A minibinder against a Neisseria Roadblock/LAMTOR2 protein, mutation by mutation

The starting design was a 63-residue minibinder with one strand and two helices, set against a Roadblock/LAMTOR2 domain-containing protein from Neisseria. Its strand paired with a strand of the target, and its helices lay across a neighbouring helical surface. All structures and binding effects described here were computed, and none was measured experimentally.

Target sequence: MRKVVKREMLRNTLDTLHAESKGLTASAIVSIDGLPIVSVLERNIDSSRVGSLSAVLMSLCAQTARLLSCGNFNQMTLQGNQGDVLLMQISDELALVSTAHSNTPMGMILVQLRRAVKEIRRQLGDGE

Starting binder sequence: STLTIKLPIDDPSVAGIVRAIVKVVREKVREKWGYSKLAERKLKELDRIEKENLKLARKLDAQ

Predicted structure:
């Protein structure tokens, strides 16, 4: 019961993020091992590709952050010709992974993602 | 810690993304530790990390 309610609240947070951020195409809250917990996808986005990308990015970011002696990473931004991928740490076990159109202002996206991460953290702390 | 990577990716596959990220991390190891014994150990570890992630990425790209 509590797990179902938390997923619904987290889903609503991602829905709000996408409603307010017209440049975003997909978002997922993923575990440290890349398992998507909740996702919101624009209608033309392949969910299996988002899951695959999330799994690899989480694994690689965790390993490379440790290699560089950065501790836990807070944020990674990949800017490509066909779109951007943004990854933000939520907790030791969870991250937010989002994709966006390449023509979207990066600063605006980052502000909106930080707000969403703060709300997700609040929702997770309240559900102890 | 913030890691920002610009990806002029010629290969849009997940494997291509892994290679691009590892390339940037390799450069950062050289910037931070130069040509020291510690840097060489970290670069060998990075090679193992790349192998593992490429294996996963290729399986996912082949779906």
């Amino acid at each position: 019961m509590r797990k179902v309610v938390k997923r619904e609240m987290l889903r609503n947070t991602l829905d709000t993020l996408h409603a307010e951020s017209k440049g975003l195409t997909a978002s997922a809250i993923v575990s440290i091992d890349g398992l998507p917990i909740v996702s919101v996808l624009e209608r033309n986005i392949d969910s299996s590709r988002v899951g695959s990308l999330s799994a690899v990015l989480m694994s690689l970011c965790a390993q490379t952050a440790r290699l560089l002696s950065c501790g836990n990473f807070n944020q990674m931004t990949l800017q490509g010709n066909q779109g951007d991928v943004l990854l933000m740490q939520i907790s030791d076990e969870l991250a937010l992974v989002s994709t966006a159109h390449s023509n979207t202002p990066m600063g605006m996206i980052l502000v909106q993602l930080r707000r969403a991460v703060k709300e997700i953290r609040r929702q997770l702390g309240d559900g102890e | 810690s913030t890691l920002t990577i610009k990806l002029p990716i010629d290969d849009p596959s997940v494997a291509g993304i892994v290679r691009a990220i590892v390339k940037v991390v390799r450069e950062k190891v050289r910037e931070k530790w130069g040509y020291s014994k510690l840097a060489e150990r970290k670069l060998k570890e990075l090679d193992r990390i790349e192998k593992e992630n490429l294996k996963l990425a290729r399986k996912l790209d082949a779906q």

Along the binder's strand, Leu3, Ile5 and Leu7 made backbone hydrogen bonds to target Gln75, Thr77 and Gln79. From the first helix, Val14, Val18, Ile21 and Val25 covered a largely hydrophobic patch including target Val56, Leu60, Thr64 and Leu68. The second helix ran from target Leu67, met by binder Lys42, Glu45 and Leu46, to target Arg49 at the far end. Each mutant was made from the best design so far, called the current lead, and compared with it.

The first mutant modeled was Asp61Tyr, and it appeared to leave binding unaffected. Near the end of the second helix, Asp61 had formed a salt bridge with target Arg49, whereas the tyrosine only grazed target Ser52. New packing elsewhere, of binder Leu3 on target Phe73 and binder Ile17 on target Leu53, may have offset the loss. The starting design remained the lead.

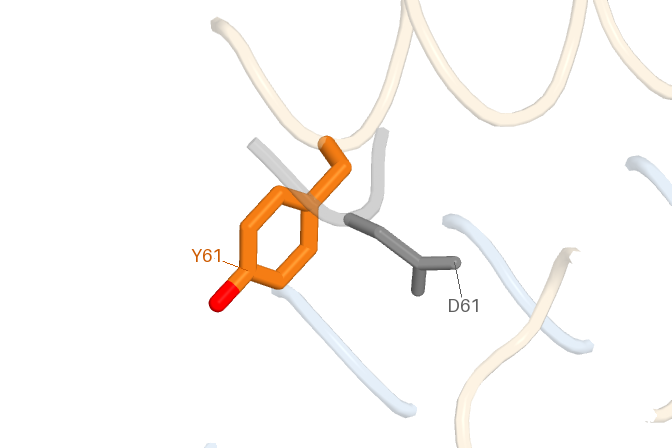
Asp61Tyr, with the old binder laid onto the new pose, the old side chain gray and the new one orange; target residues, blue in the close-ups, are too distant to appear here. Only one of the repeated predictions is pictured each time, with dashes for its possible hydrogen bonds; the discussion ignores those that don't recur across predictions.

Val25Thr left the design an equally good binder in the prediction and was not kept. Threonine has nearly the shape of valine, and it rested against the same target residues, Thr64 and Leu68. This first-helix position seemed to tolerate a hydroxyl group, although binder Ile21 lost contact with target Leu78.

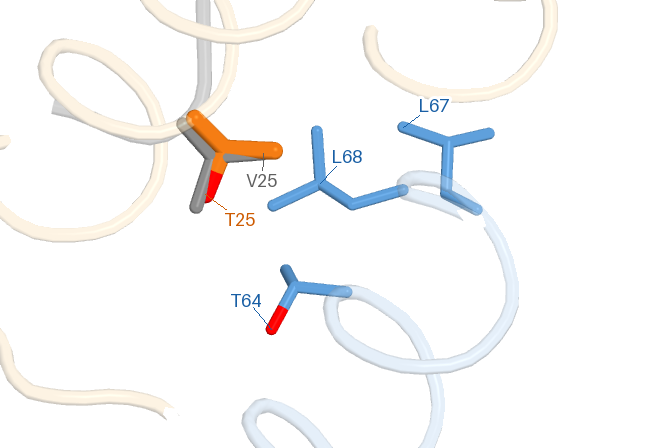
Val25Thr beside target Thr64, Leu67 and Leu68.

When Leu7Val was introduced into the current lead, predicted binding improved. Valine kept the packing on target Leu78 and the backbone bond to Gln79, and added a backbone bond to Thr77. Further along the strand, binder Leu3 gained packing on target Leu68 and Phe73 and a backbone bond to Asn72. Valine branches at its beta carbon and favors an extended backbone, which plausibly steadied the strand pairing. This mutant became the lead.

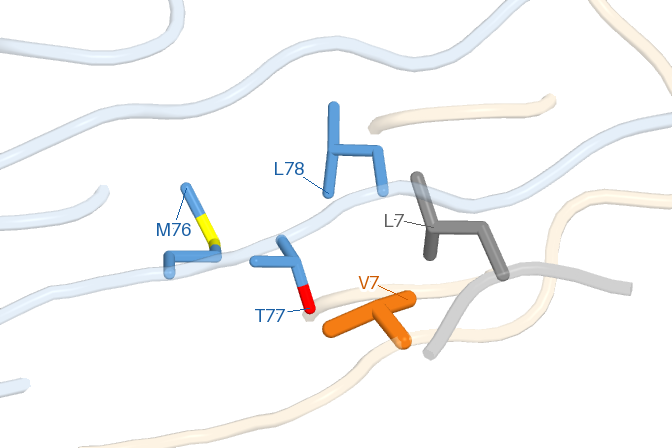
Leu7Val with target Met76, Thr77 and Leu78, the old binder laid onto the new pose.

Ile49Ser was modeled next and appeared to impair binding, so it was dropped. In the second helix, isoleucine had packed against target Gln63, and serine hydrogen-bonded to that residue instead. A polar bond that competes with water may be poor compensation for lost hydrophobic surface, even with the salt bridge that appeared between binder Glu45 and target Arg66.

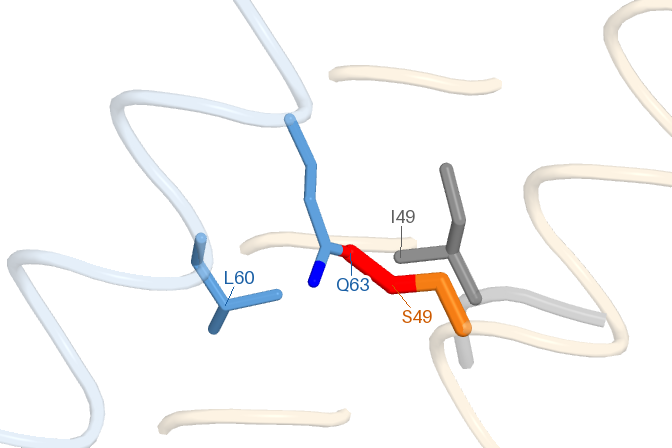
Ile49Ser near target Leu60 and Gln63.

Glu45Asn gave a binder of about the same computed strength, and the lead was unchanged. Both side chains leaned on target Leu67 from the second helix, suggesting that this contact did not depend on a negative charge.

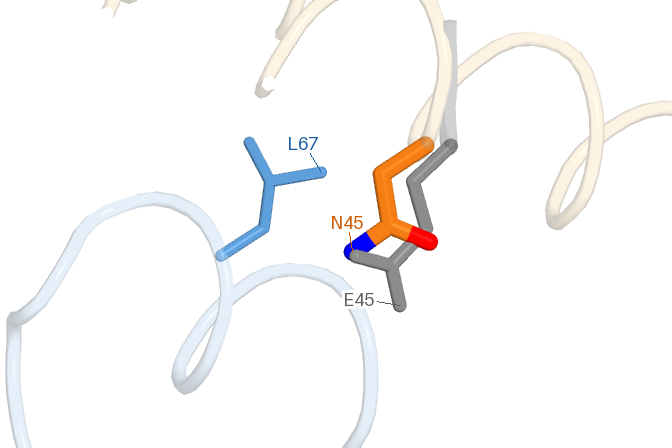
Glu45Asn next to target Leu67.

With Tyr35Gly in the current lead, predicted binding held steady. Neither residue made a lasting contact with the target from this binder loop, which probably explains why removing a whole aromatic ring mattered so little. Tyrosine was retained.

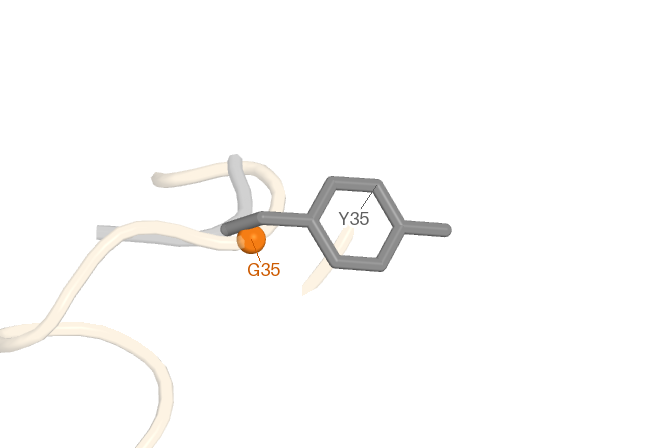
Tyr35Gly, with no target residue near enough to be drawn.

Modeling Val7Met indicated impaired binding. Methionine kept the backbone bond to target Gln79 but lost the one to Thr77, along with the packing on Leu78. Binder Leu3 also gave up its backbone bonds to target Asn72 and Asn74. Like the original leucine, methionine is longer than valine and lacks a beta branch, so the three residues together suggested a preference for a compact strand-former. Val7 stayed.

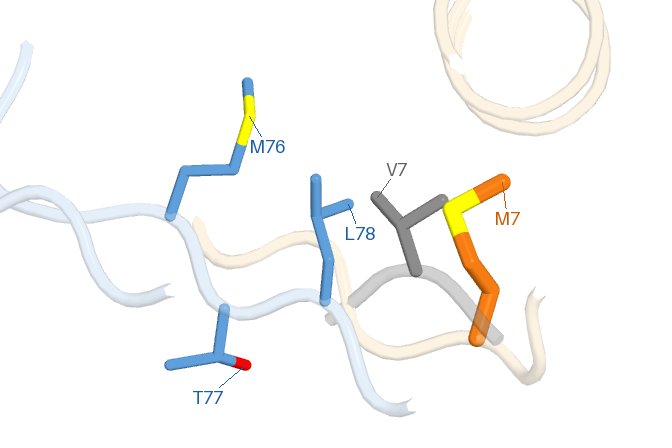
Val7Met alongside target Met76, Thr77 and Leu78.

Ser1Asn produced a binder expected to be about as good as the lead, and it was not adopted. The binder's first residue bonded to target Gly71 through its backbone in both cases, an interaction that either side chain could accommodate.

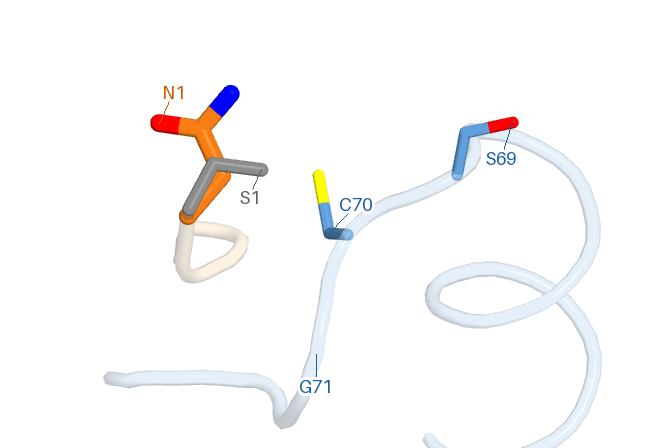
Ser1Asn with target Ser69, Cys70 and Gly71.

When Lys42Met was introduced, computed binding declined. From the second helix, lysine had both packed on target Leu67 and donated a hydrogen bond to its backbone. Methionine touched target Leu67 and Leu68, but its side chain has no donor. Binder Lys28 and Lys32 also lost their contacts with target Leu68. The target helix ends here, and the free carbonyls at such an end probably suit a positively charged amine. The lead kept Lys42.

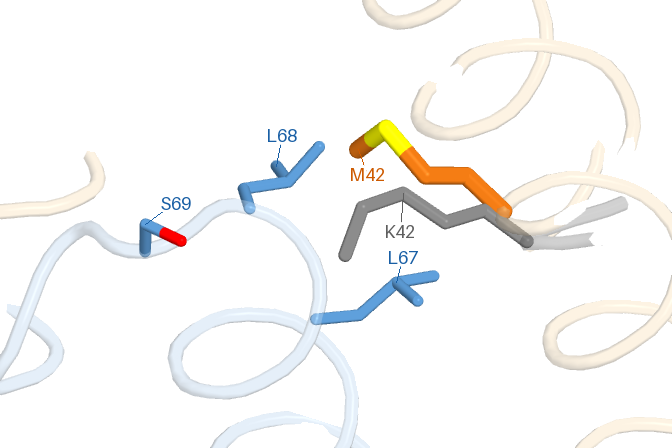
Lys42Met beside target Leu67, Leu68 and Ser69.

The combination Thr4Asp + Val25Ser + Asn53Phe appeared to enhance binding in the model. On the strand, Asp4 preserved threonine's hydrogen bond to target Asn74 and packing on Gln75, and also packed on Asn74. Ser25 only brushed target Thr64 and Leu68, where valine had sat firmly. In the second helix, Asn53 had made glancing contact with target Val56, Ser59, Leu60 and Gln63, and the phenylalanine ring now lay against all of them. That broad coverage is an attractive explanation, but the mutations arrived together and none could be credited alone. All three were carried forward.

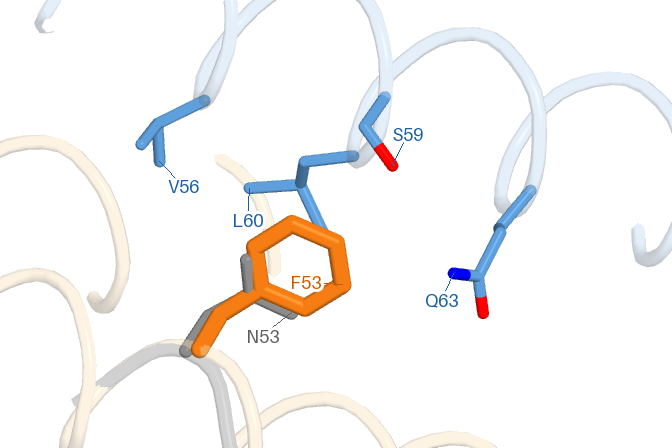
Asn53Phe among target Val56, Ser59, Leu60 and Gln63.

Lys28Phe left the design a weaker predicted binder and was set aside. The ring kept this first-helix position in touch with target Leu68 and also reached Cys70. However, binder Lys32 lost its hydrogen bond to the backbone of target Leu68, binder Ser1 its bond to target Asn72, and binder Leu3 its packing on target Thr64. The bulkier side chain may have gained its contact at its neighbours' expense.

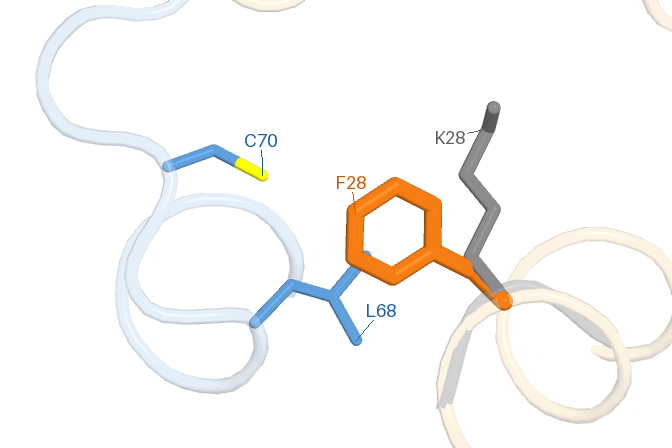
Lys28Phe near target Leu68 and Cys70.

When Phe53Leu was placed in the current lead, predicted binding fell. Leucine packed only on target Leu60, giving up Val56, Ser59 and Gln63, and several first-helix contacts rearranged. This single mutation suggested that hydrophobicity alone was insufficient here and that the breadth of the ring mattered. Phe53 was kept.

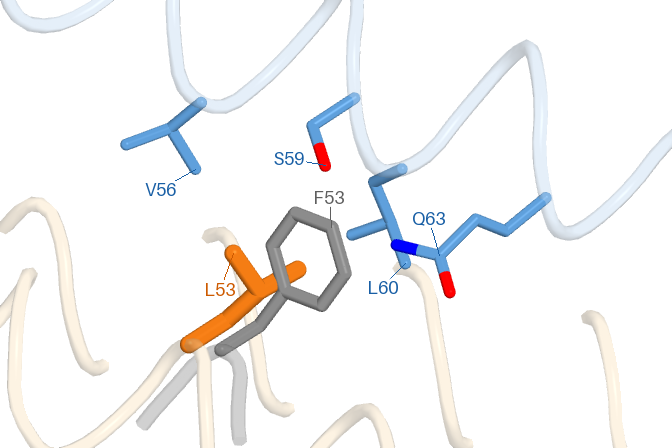
Phe53Leu with target Val56, Ser59, Leu60 and Gln63.

The model of Leu46Pro pointed to impaired binding, and the lead stood. Both residues packed on target Leu67, so the local contact did not explain the result. Proline lacks the amide hydrogen needed within a helix and may have strained the binder's second helix. Contacts shifted elsewhere too, with binder Val18 leaving target Leu60 and binder Trp33 leaving target Ser69.

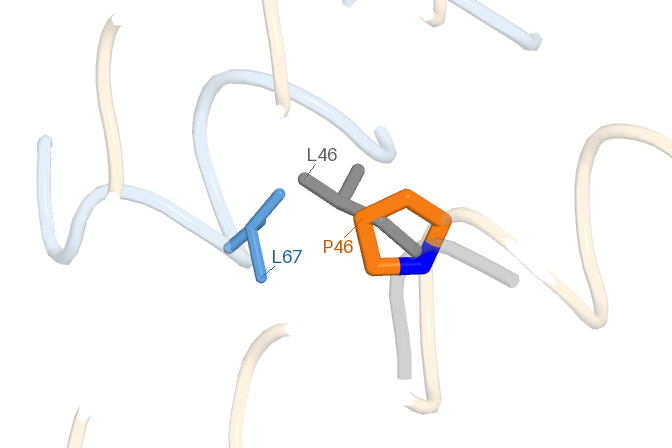
Leu46Pro against target Leu67.

Lys42Ala + Phe53Pro + Leu60Ile made the design a far weaker binder in the prediction. Ala42 still touched target Leu67 but lost the hydrogen bond to its backbone, and Pro53 retained only target Leu60 from the ring's broad footprint. Binder Ile60 kept leucine's backbone bond to target Arg49 and packing on Ser52, adding packing on Arg49. The lost amine, the lost ring and a proline within a helix were all plausible causes, though their shares could not be separated. None of these mutations was kept.

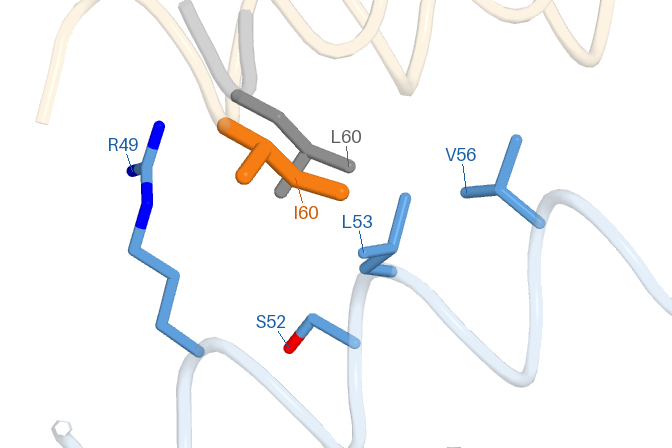
Binder Leu60Ile with target Arg49, Ser52, Leu53 and Val56.

On introducing Leu3Ala + Leu46Val + Leu60Val, modeled binding declined. Binder Leu3 had nestled among target Thr64, Ala65, Leu68 and Cys70 while its backbone bonded to Asn72, Asn74 and Gln75; alanine made only faint contacts. Val46 still met target Leu67, and Val60 held on to target Ser52 but lost the backbone bond to Arg49. The largest local change was at position 3, hinting that leucine anchored the strand, although the two valines, which suit helices less well than leucine, may have contributed. The lead was unchanged.

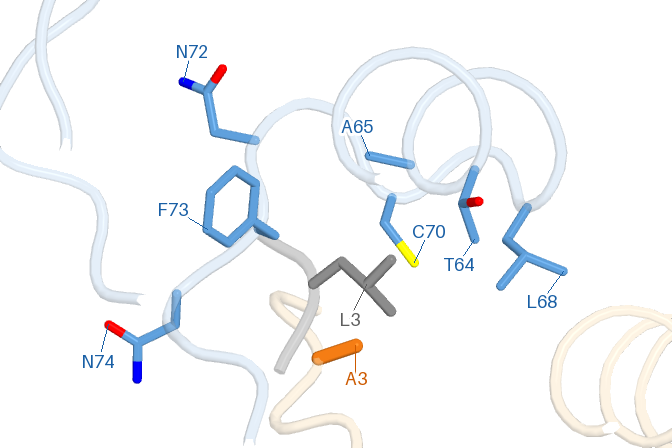
Leu3Ala amid target Thr64, Ala65, Leu68, Cys70, Asn72, Phe73 and Asn74.

Pro8Thr + Lys42Leu + Ile49Gln, once modeled, appeared to weaken binding and was not carried forward. Thr8, like proline, scarcely reached target Gln79. Gln49 packed on target Leu60, which isoleucine had only skimmed in this lead. Leu42 stayed against target Leu67 without lysine's hydrogen bond, and on the strand binder Leu3 lost its backbone bond to target Gln75. The result agreed with the other replacements of Lys42, without proving that this mutation was responsible.

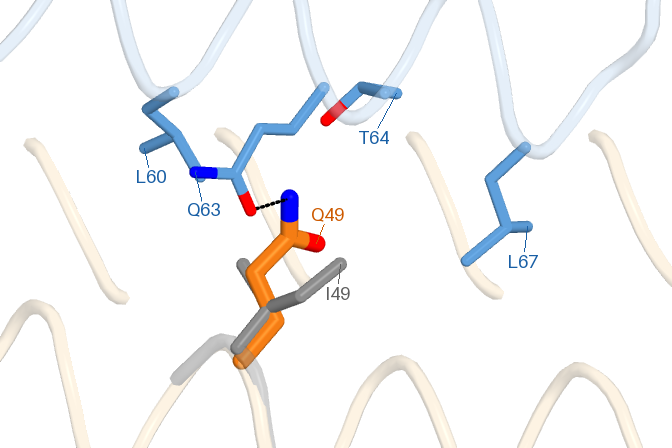
Ile49Gln near target Leu60, Gln63, Thr64 and Leu67.

Ile5Leu left the design a stronger predicted binder and became part of the lead. Both residues made backbone bonds to target Gln75 and Thr77 and packed on Met76, so their own contacts did not account for the gain. Elsewhere, binder Ile17 gained packing on target Leu57, while binder Ser1 lost its bond to target Asn72. Leucine's different shape may have let the first helix settle better. Beta branching was evidently no general rule for this strand.

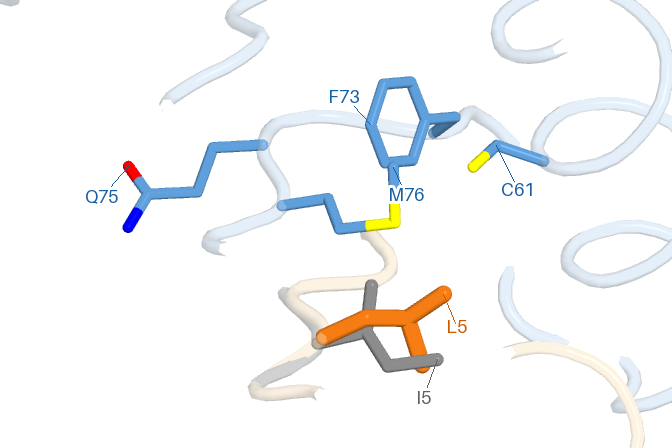
Ile5Leu with target Cys61, Phe73, Gln75 and Met76.

This last mutant was the best design overall. It carried Thr4Asp + Ile5Leu + Leu7Val + Val25Ser + Asn53Phe, ranked far above the starting design in predicted binding, and had a confidently modeled interface.

Final binder sequence: STLDLKVPIDDPSVAGIVRAIVKVSREKVREKWGYSKLAERKLKELDRIEKEFLKLARKLDAQ

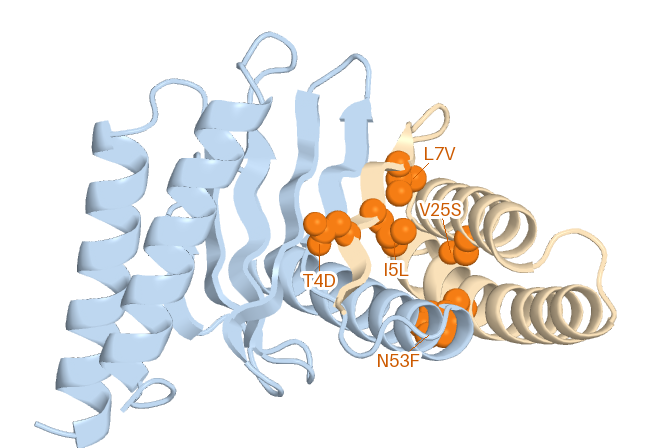
The final complex, with the target pale blue, the binder pale orange and the side chains that differ from the start shown as orange spheres.

For this target, the predictions favored a binder strand paired with the target backbone from Asn72 to Gln79 and secured by well-fitted hydrophobic side chains. Those were binder Leu3 among target Thr64, Ala65, Leu68 and Cys70, binder Leu5 on target Met76, and a compact binder Val7 on target Met76 and Leu78. In the first helix, aliphatic Val14, Ile17, Val18 and Ile21 covered target Leu53, Leu57 and Leu60, though they were never varied. In the second, the predictions favored a broad aromatic ring at binder position 53, spanning target Val56 to Gln63, and a lysine at 42 able to bond to the backbone of target Leu67.

Binder positions 1, 25, 35, 45 and 61 tolerated the substitutions tried. The predictions argued against proline in the second helix, longer side chains at 7, phenylalanine at 28, serine at 49, nonpolar replacements at 42, a smaller residue at 53 and, less certainly, trimming Leu3. An added contact tended not to pay when nearby hydrogen bonds to the target backbone were lost along with it.